Substitutions in a minibinder against a DUF3368 domain-containing protein

The target is a DUF3368 domain-containing protein from Bacteroidota.

Target sequence: MLVVSDTSPITNLLQIGQLALLRQVFGQVVMPQTVYDELSELPYQQLLIDSEPWLVVEVPNQLDLVAKLAAELDPGEAEAIALAVELRADYLIIDELKGRHEAELLGLRIVGLLGVLIQAKQAGYIVAVEPLLMDLRAKAGFRIHPTLYKCVLQLAGESA

Starting binder sequence: NEEEEEEEEEKENVYYMMLRFINALVDEDIKEELESIVKIGKRWKRKGMNEEIEEIIKFIEQIIENFDDDDEEFEKLFKKLFKKFEEILNQ

The predicted pose of the binder on its target:
């Protein structure tokens, strides 16, 4: 399975100590050089990422596509989408609405962080989604529509 | 054979729609995300796939139409859709 990730999914998982979930669910994850550079602005993030051989750094070669995407998206998103297209990735991990929209227009399949947590539970890598979701809300500023919180837990098999 | 491969691809597409639907729940503009998911499903339908994708699209369209209704009605529509996903993916 070939998966490319944007910056924020990796940052959010690092903030709750759950980066290993990406390895468990996907095996190997590729990030563009710009995403690596953004994560490396915090030395402890760089140290953690460098210690993980399943996190691979690559440079997109389709610079015209990168430039076109960068007109609407920040550089990390633009490079992640372009790299995913170039590599014909099975998934792009991206949470930002505009980036998801652009990626899907280019024929990519996308997954957000909540989807990763659901997959991790279904595969048996975590016992429950709710504690991790609460950590993301508290530590990473992750938001869920209040009316839909119960539906998310129902999908995870955790509602009463 | 081709029939087994098409059936597996259909299940993968349904699984992807489920993941997209889940991720729509964390967006500020949930309705826009649901409309995008409908577009994805309709694109797959034009390729000659599949009655189950069409059914999922209809459920999502019902959710879009009733988006601002009472929370209890909204939750019922979501639960029906999730049960449909489970039925398709566990076949």
């Amino acid at each position: 399975m070939l998966v490319v990730s944007d910056t924020s999914p990796i940052t959010n998982l690092l903030q709750i100590g759950q980066l290993a979930l990406l390895r468990q669910v996907f095996g190997q994850v590729v990030m563009p050089q710009t995403v690596y550079d953004e994560l490396s602005e915090l030395p402890y993030q760089q140290l953690l990422i460098d210690s993980e051989p399943w996190l691979v750094v690559e440079v997109p070669n389709q610079l015209d596509l990168v430039a076109k995407l960068a007109a609407e998206l920040d550089p990390g998103e633009a490079e992640a989408i372009a790299l995913a297209v170039e590599l014909r990735a099975d998934y792009l991990i991206i949470d930002e609405l505009k980036g998801r929209h652009e990626a899907e227009l280019l024929g990519l399949r996308i997954v957000g962080l909540l989807g990763v947590l659901i997959q991790a539970k279904q595969a048996g890598y975590i016992v429950a989604v709710e504690p991790l979701l609460m950590d993301l809300r508290a530590k990473a500023g992750f938001r869920i529509h209040p009316t839909l919180y119960k539906c998310v837990l129902q999908l995870a098999g955790e509602s009463a | 054979n081709e029939e087994e491969e098409e059936e597996e691809e259909e299940k993968e597409n349904v699984y992807y729609m489920m993941l997209r639907f889940i991720n729509a729940l964390v967006d500020e503009d949930i309705k826009e995300e649901l409309e995008s998911i409908v577009k994805i499903g309709k694109r797959w339908k034009r390729k000659g796939m599949n009655e189950e994708i069409e059914e999922i699209i209809k459920f999502i369209e019902q959710i879009i139409e009733n988006f601002d209704d009472d929370d209890e009605e909204f939750e019922k529509l979501f639960k029906k859709l999730f049960k449909k996903f489970e039925e398709i993916l566990n076949q």

All structures and binding effects described here are computed predictions, not measurements.

Under E33M, the interface with the target is predicted to become weaker. Glu33, in the binder's second helix, rests against target Leu97 and forms a salt bridge with target Arg100. With methionine there, the binder cannot be placed reliably on the target. A greasy side chain may be a poor neighbor for the charged arginine. The starting design remains the baseline.

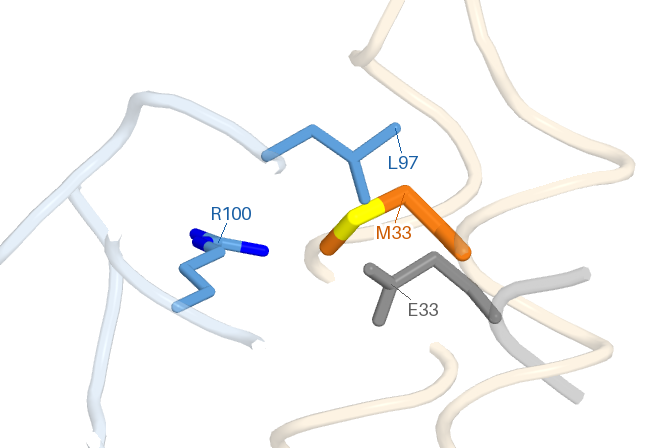
E33M beside target Leu97 and Arg100, with the old side chain in gray, the new one in orange and target residues in blue. Each close-up shows one of several predicted models, with close polar atoms joined by dashes; a bond that most other predictions lack is treated as absent in the text.

D27E probably makes no difference to predicted binding. Asp27, in the loop after the binder's first helix, forms a salt bridge with target Arg100, and the longer glutamate keeps it. Binder Asn23 loses a hydrogen bond to the backbone of target Gly112, and binder Ile30 leaves target His145, at no evident cost. The baseline keeps Asp27.

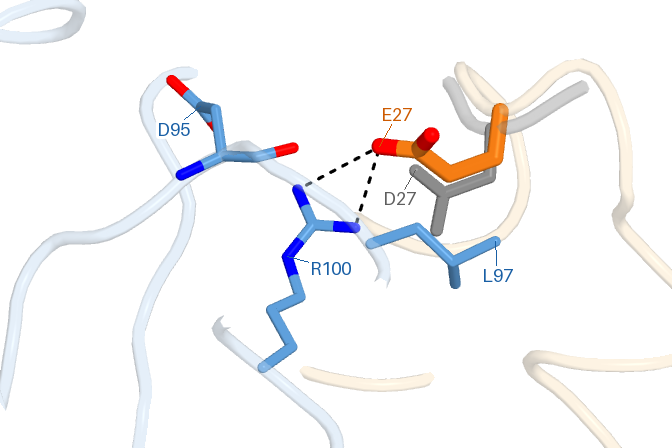
D27E with target Asp95, Leu97 and Arg100.

Here E32K keeps predicted binding steady. Glu32, in the binder's second helix, only grazes target Leu97, while lysine lies against target His101. Tolerance of a charge reversal suggests that little depends on this side chain. The substitution is not kept.

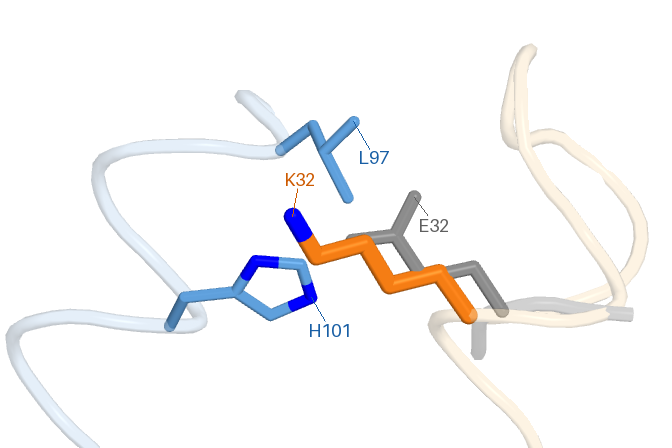
E32K with target Leu97 and His101.

Under F82R, the modelled interface becomes much stronger. Phe82, in the binder's fourth helix, contacts target Cys151 and Leu155, whereas arginine contacts Gln154 and Leu155. Its long stem can cover leucine while its charged tip stays near water, which may suit this partly polar edge.

The neighbors shift too. Binder Leu19, Phe21 and Phe74 gain contacts with target Ile118, Leu155 and Cys151, respectively. Binder Met18 leaves target Leu155, and the same Asn23 and Ile30 contacts disappear as with D27E. The benefit may therefore come from the helices settling differently. This mutant becomes the baseline.

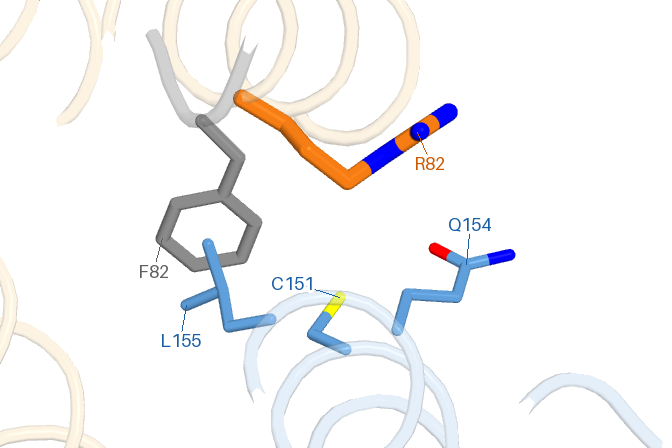
F82R with target Cys151, Gln154 and Leu155.

F78V probably impairs binding, according to the prediction. Phe78, in the binder's fourth helix, spans target Cys151, Gln154 and Leu155, but valine reaches only Cys151. Binder Asp71 and Glu75 pick up contacts with target Thr147 and Cys151, which apparently cannot replace the broad aromatic surface. Phe78 stays.

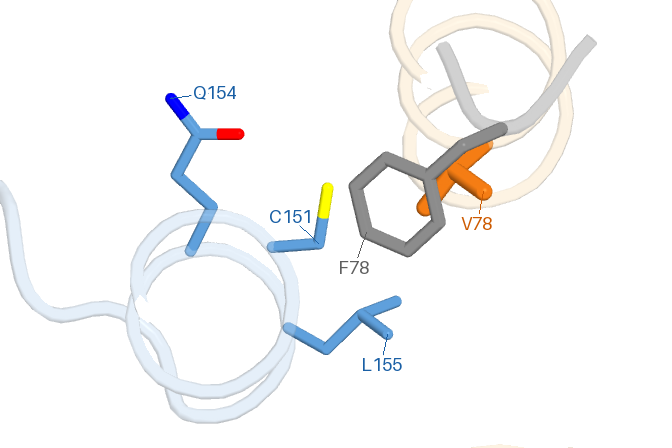
F78V with target Cys151, Gln154 and Leu155.

Here L25F lowers predicted binding sharply. Leu25, in the binder's first helix, sits against target Val152. Phenylalanine keeps that contact, adds target Leu148 and makes a backbone-to-backbone hydrogen bond with target His145. Binder Glu28 also gains a salt bridge to target Arg143, and binder Ile30 returns to His145.

However, binder Val26 loses target Ile144, and binder Phe78 loses target Gln154. The bulkier ring may push its neighbors out of place, so added contacts need not mean a better fit. Leu25 stays.

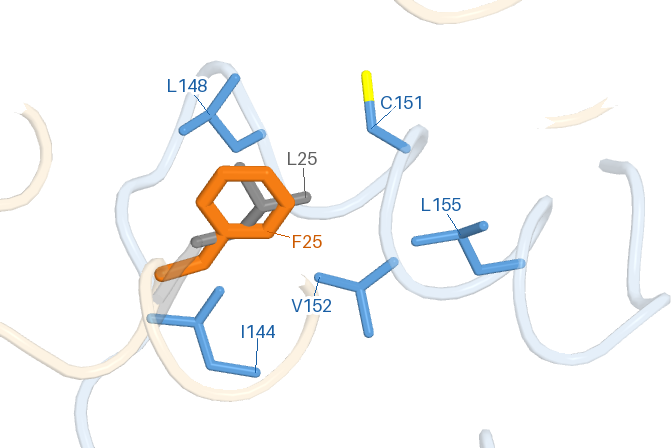
L25F with target Ile144, Leu148, Cys151, Val152 and Leu155.

Under Y16F, the interface is expected to become much weaker. Tyr16, in the binder's first helix, lies against the target's strand residues Tyr91, Arg109 and Ile110, and hydrogen bonds to target Glu104 and the Ile110 backbone. Phenylalanine retains the contacts with Arg109 and Ile110 but loses Tyr91 and the hydrogen bonding. Since the two side chains differ only by a hydroxyl, that group appears to anchor the ring. The baseline is unchanged.

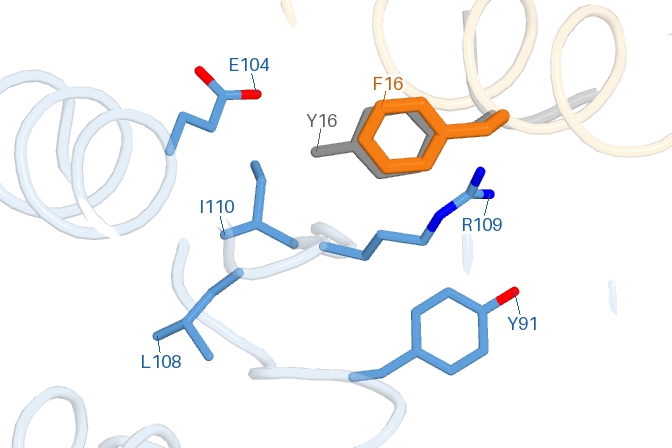
Y16F with target Tyr91, Glu104, Leu108, Arg109 and Ile110.

Y16E probably impairs binding severely, as modelled. The tyrosine's contacts give way to a complex with no dependable arrangement. Glutamate is polar, but it lacks the ring, normally cannot donate a hydrogen bond, and would bring negative charge near target Glu104. Both substitutions suggest that this site needs a ring and a donor together, and Tyr16 is retained.

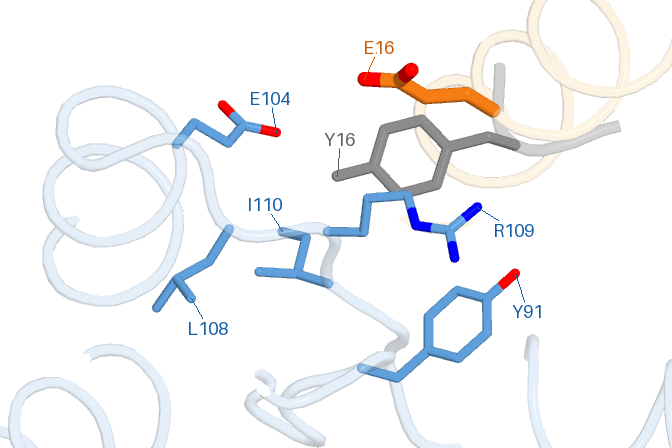
Y16E with target Tyr91, Glu104, Leu108, Arg109 and Ile110.

Here D29Q lowers predicted binding greatly. Asp29, in the loop before the binder's second helix, only brushes target Leu97, yet the glutamine mutant finds no trustworthy position on the target. So faint a contact does not explain the loss. Aspartate often stabilizes turns and the starts of helices, so its role may lie within the binder. Asp29 stays.

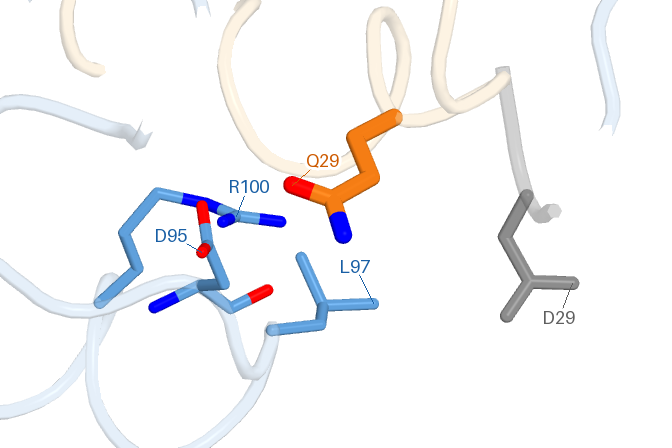
D29Q laid onto the baseline's pose, with target Asp95, Leu97 and Arg100.

Under L19N, the computed interface becomes far weaker. Leu19, in the binder's first helix, nestles against target Ile118 and Gln119, while asparagine makes no lasting contact. Binder Phe74 and Phe78 also lose target Cys151 and Gln154, respectively. A small polar group probably covers this nonpolar spot poorly and loosens the surrounding fit. The baseline keeps leucine.

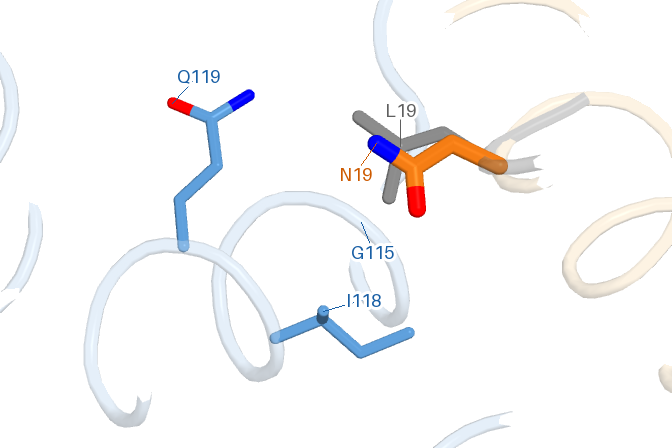
L19N with target Gly115, Ile118 and Gln119.

F74W probably impairs predicted binding badly. Phe74, in the binder's fourth helix, fits against target Leu148 and Cys151. With tryptophan, the binder's placement becomes uncertain. The larger ring system may crowd either the target or the binder's own core. The mutant is set aside.

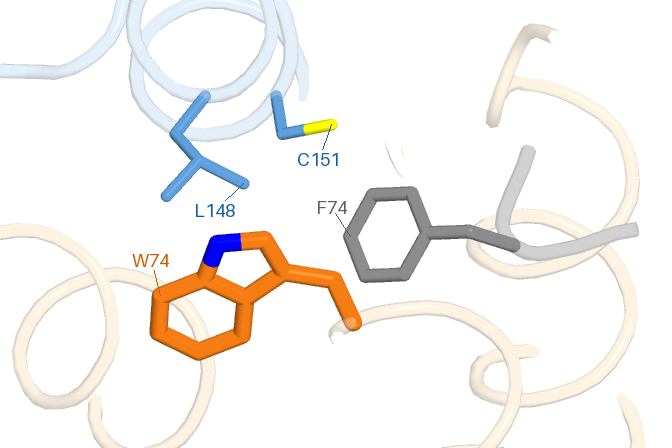
F74W laid onto the baseline's pose, with target Leu148 and Cys151.

Here E33Q keeps modelled binding steady. Glutamine preserves the contact with target Leu97 but gives up Glu33's contact and salt bridge with target Arg100. Elsewhere, binder Asp71 gains target Thr147 and binder Phe74 loses target Cys151. The salt bridge thus seems dispensable. Read alongside E33M, which was made on the starting design, this suggests that polarity matters more than charge here. Glu33 stays.

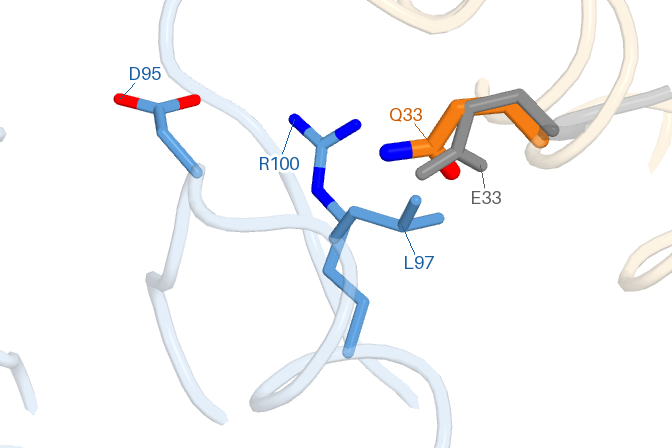
E33Q with target Asp95, Leu97 and Arg100.

Under D29V, the interface is predicted to become much weaker. Aspartate's light touch on target Leu97 is replaced by a complex that cannot be modelled with confidence. Both polar glutamine and nonpolar valine fare badly, which fits a role for aspartate in shaping the binder's loop, although the contacts cannot establish this. The baseline is unchanged.

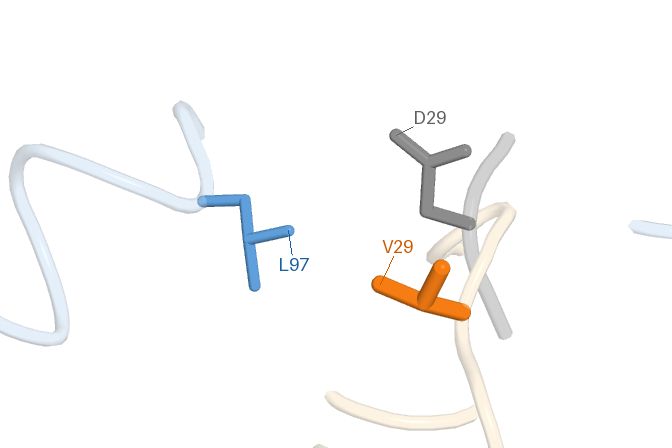
D29V with target Leu97.

I22A probably improves binding, by this prediction. Ile22, in the binder's first helix, contacts target Leu114, Ile118 and Leu155, while alanine touches only Leu155. Binder Met18 regains that leucine as binder Arg82 lets go of it. The contacts alone do not explain the gain. Alanine favors helices, and its small size may let this one sit more comfortably against the target. This mutant becomes the baseline.

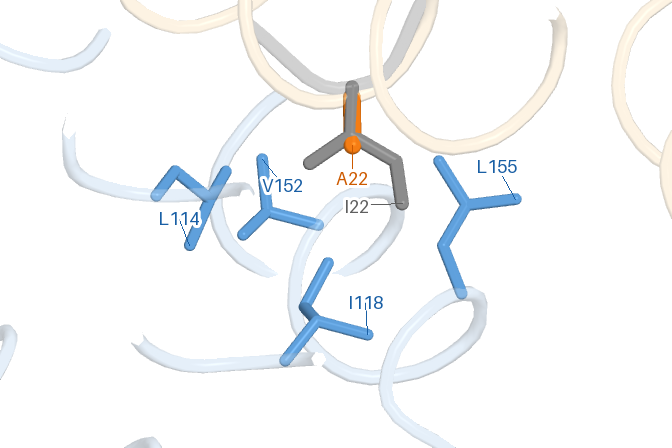
I22A with target Leu114, Ile118, Val152 and Leu155.

Here N23D raises predicted binding. Asn23, in the binder's first helix, lies against target Gly112 and hydrogen bonds to the backbone of target Leu114 and Gly115. Aspartate keeps these interactions and adds a hydrogen bond to the Gly112 backbone, although binder Phe74 loses target Cys151. A target helix begins here, and the exposed backbone NH groups at such a site are natural partners for a carboxylate, which probably explains the gain. The substitution joins the baseline.

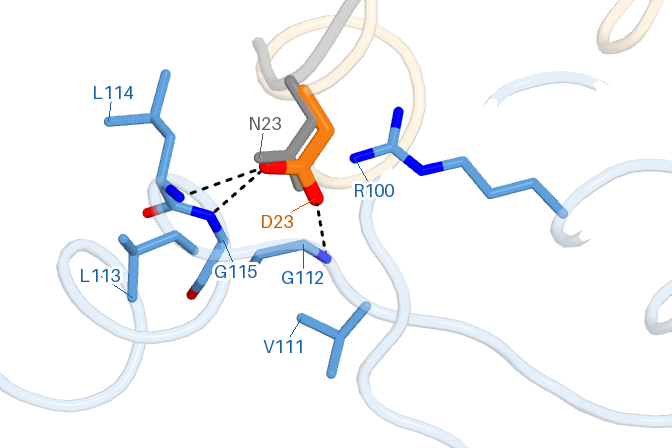
N23D with target Arg100, Val111, Gly112, Leu113, Leu114 and Gly115.

Under F67L, the modelled interface becomes neither stronger nor weaker. Position 67 is in the binder's third helix, and neither side chain makes a persistent contact with the target. Binder Phe74 regains target Cys151 without a clear effect. The baseline keeps Phe67.

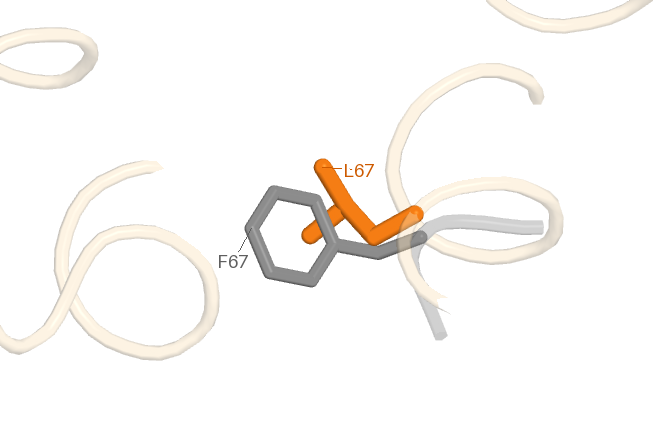
F67L, with no target residue close enough to be drawn.

The best design carries F82R, I22A and N23D. Its interface is modelled with confidence, and it is predicted to bind far better than the starting design.

Final binder sequence: NEEEEEEEEEKENVYYMMLRFADALVDEDIKEELESIVKIGKRWKRKGMNEEIEEIIKFIEQIIENFDDDDEEFEKLFKKLRKKFEEILNQ

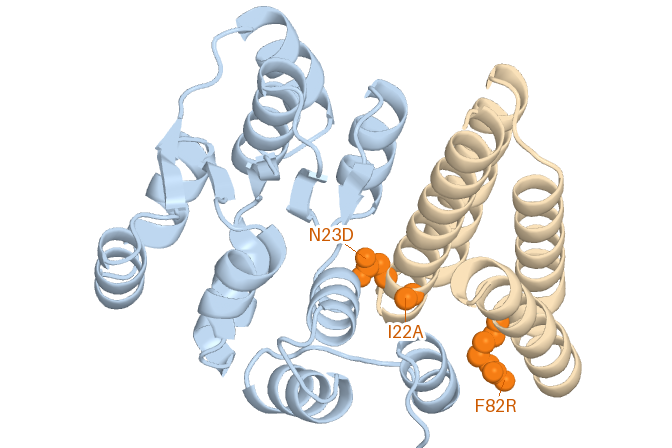
The final complex, with the target in pale blue, the binder in pale orange and the side chains that differ from the start as orange spheres.

Against this target, the predictions favor a first helix with well-placed polar anchors: tyrosine at binder position 16, bonding to target Glu104 and the Ile110 backbone, and aspartate at 23, facing the backbone of target Gly112, Leu114 and Gly115. On the target's nonpolar surface, they favor closely matched sizes. That means leucine at binder position 19 against Ile118, a small alanine at 22 near Leu114, leucine at 25 against Val152, and phenylalanines at 74 and 78 along the helix bearing Leu148, Cys151 and Leu155. At the edge, they prefer arginine to phenylalanine at binder position 82, beside target Gln154.

The predictions also favor keeping binder Asp29 and a polar residue at 33, while positions 27, 32 and 67 tolerate the substitutions tried. They argue against larger rings at 25 or 74, a small side chain at 78, a small polar one at 19, and removing the hydroxyl at 16.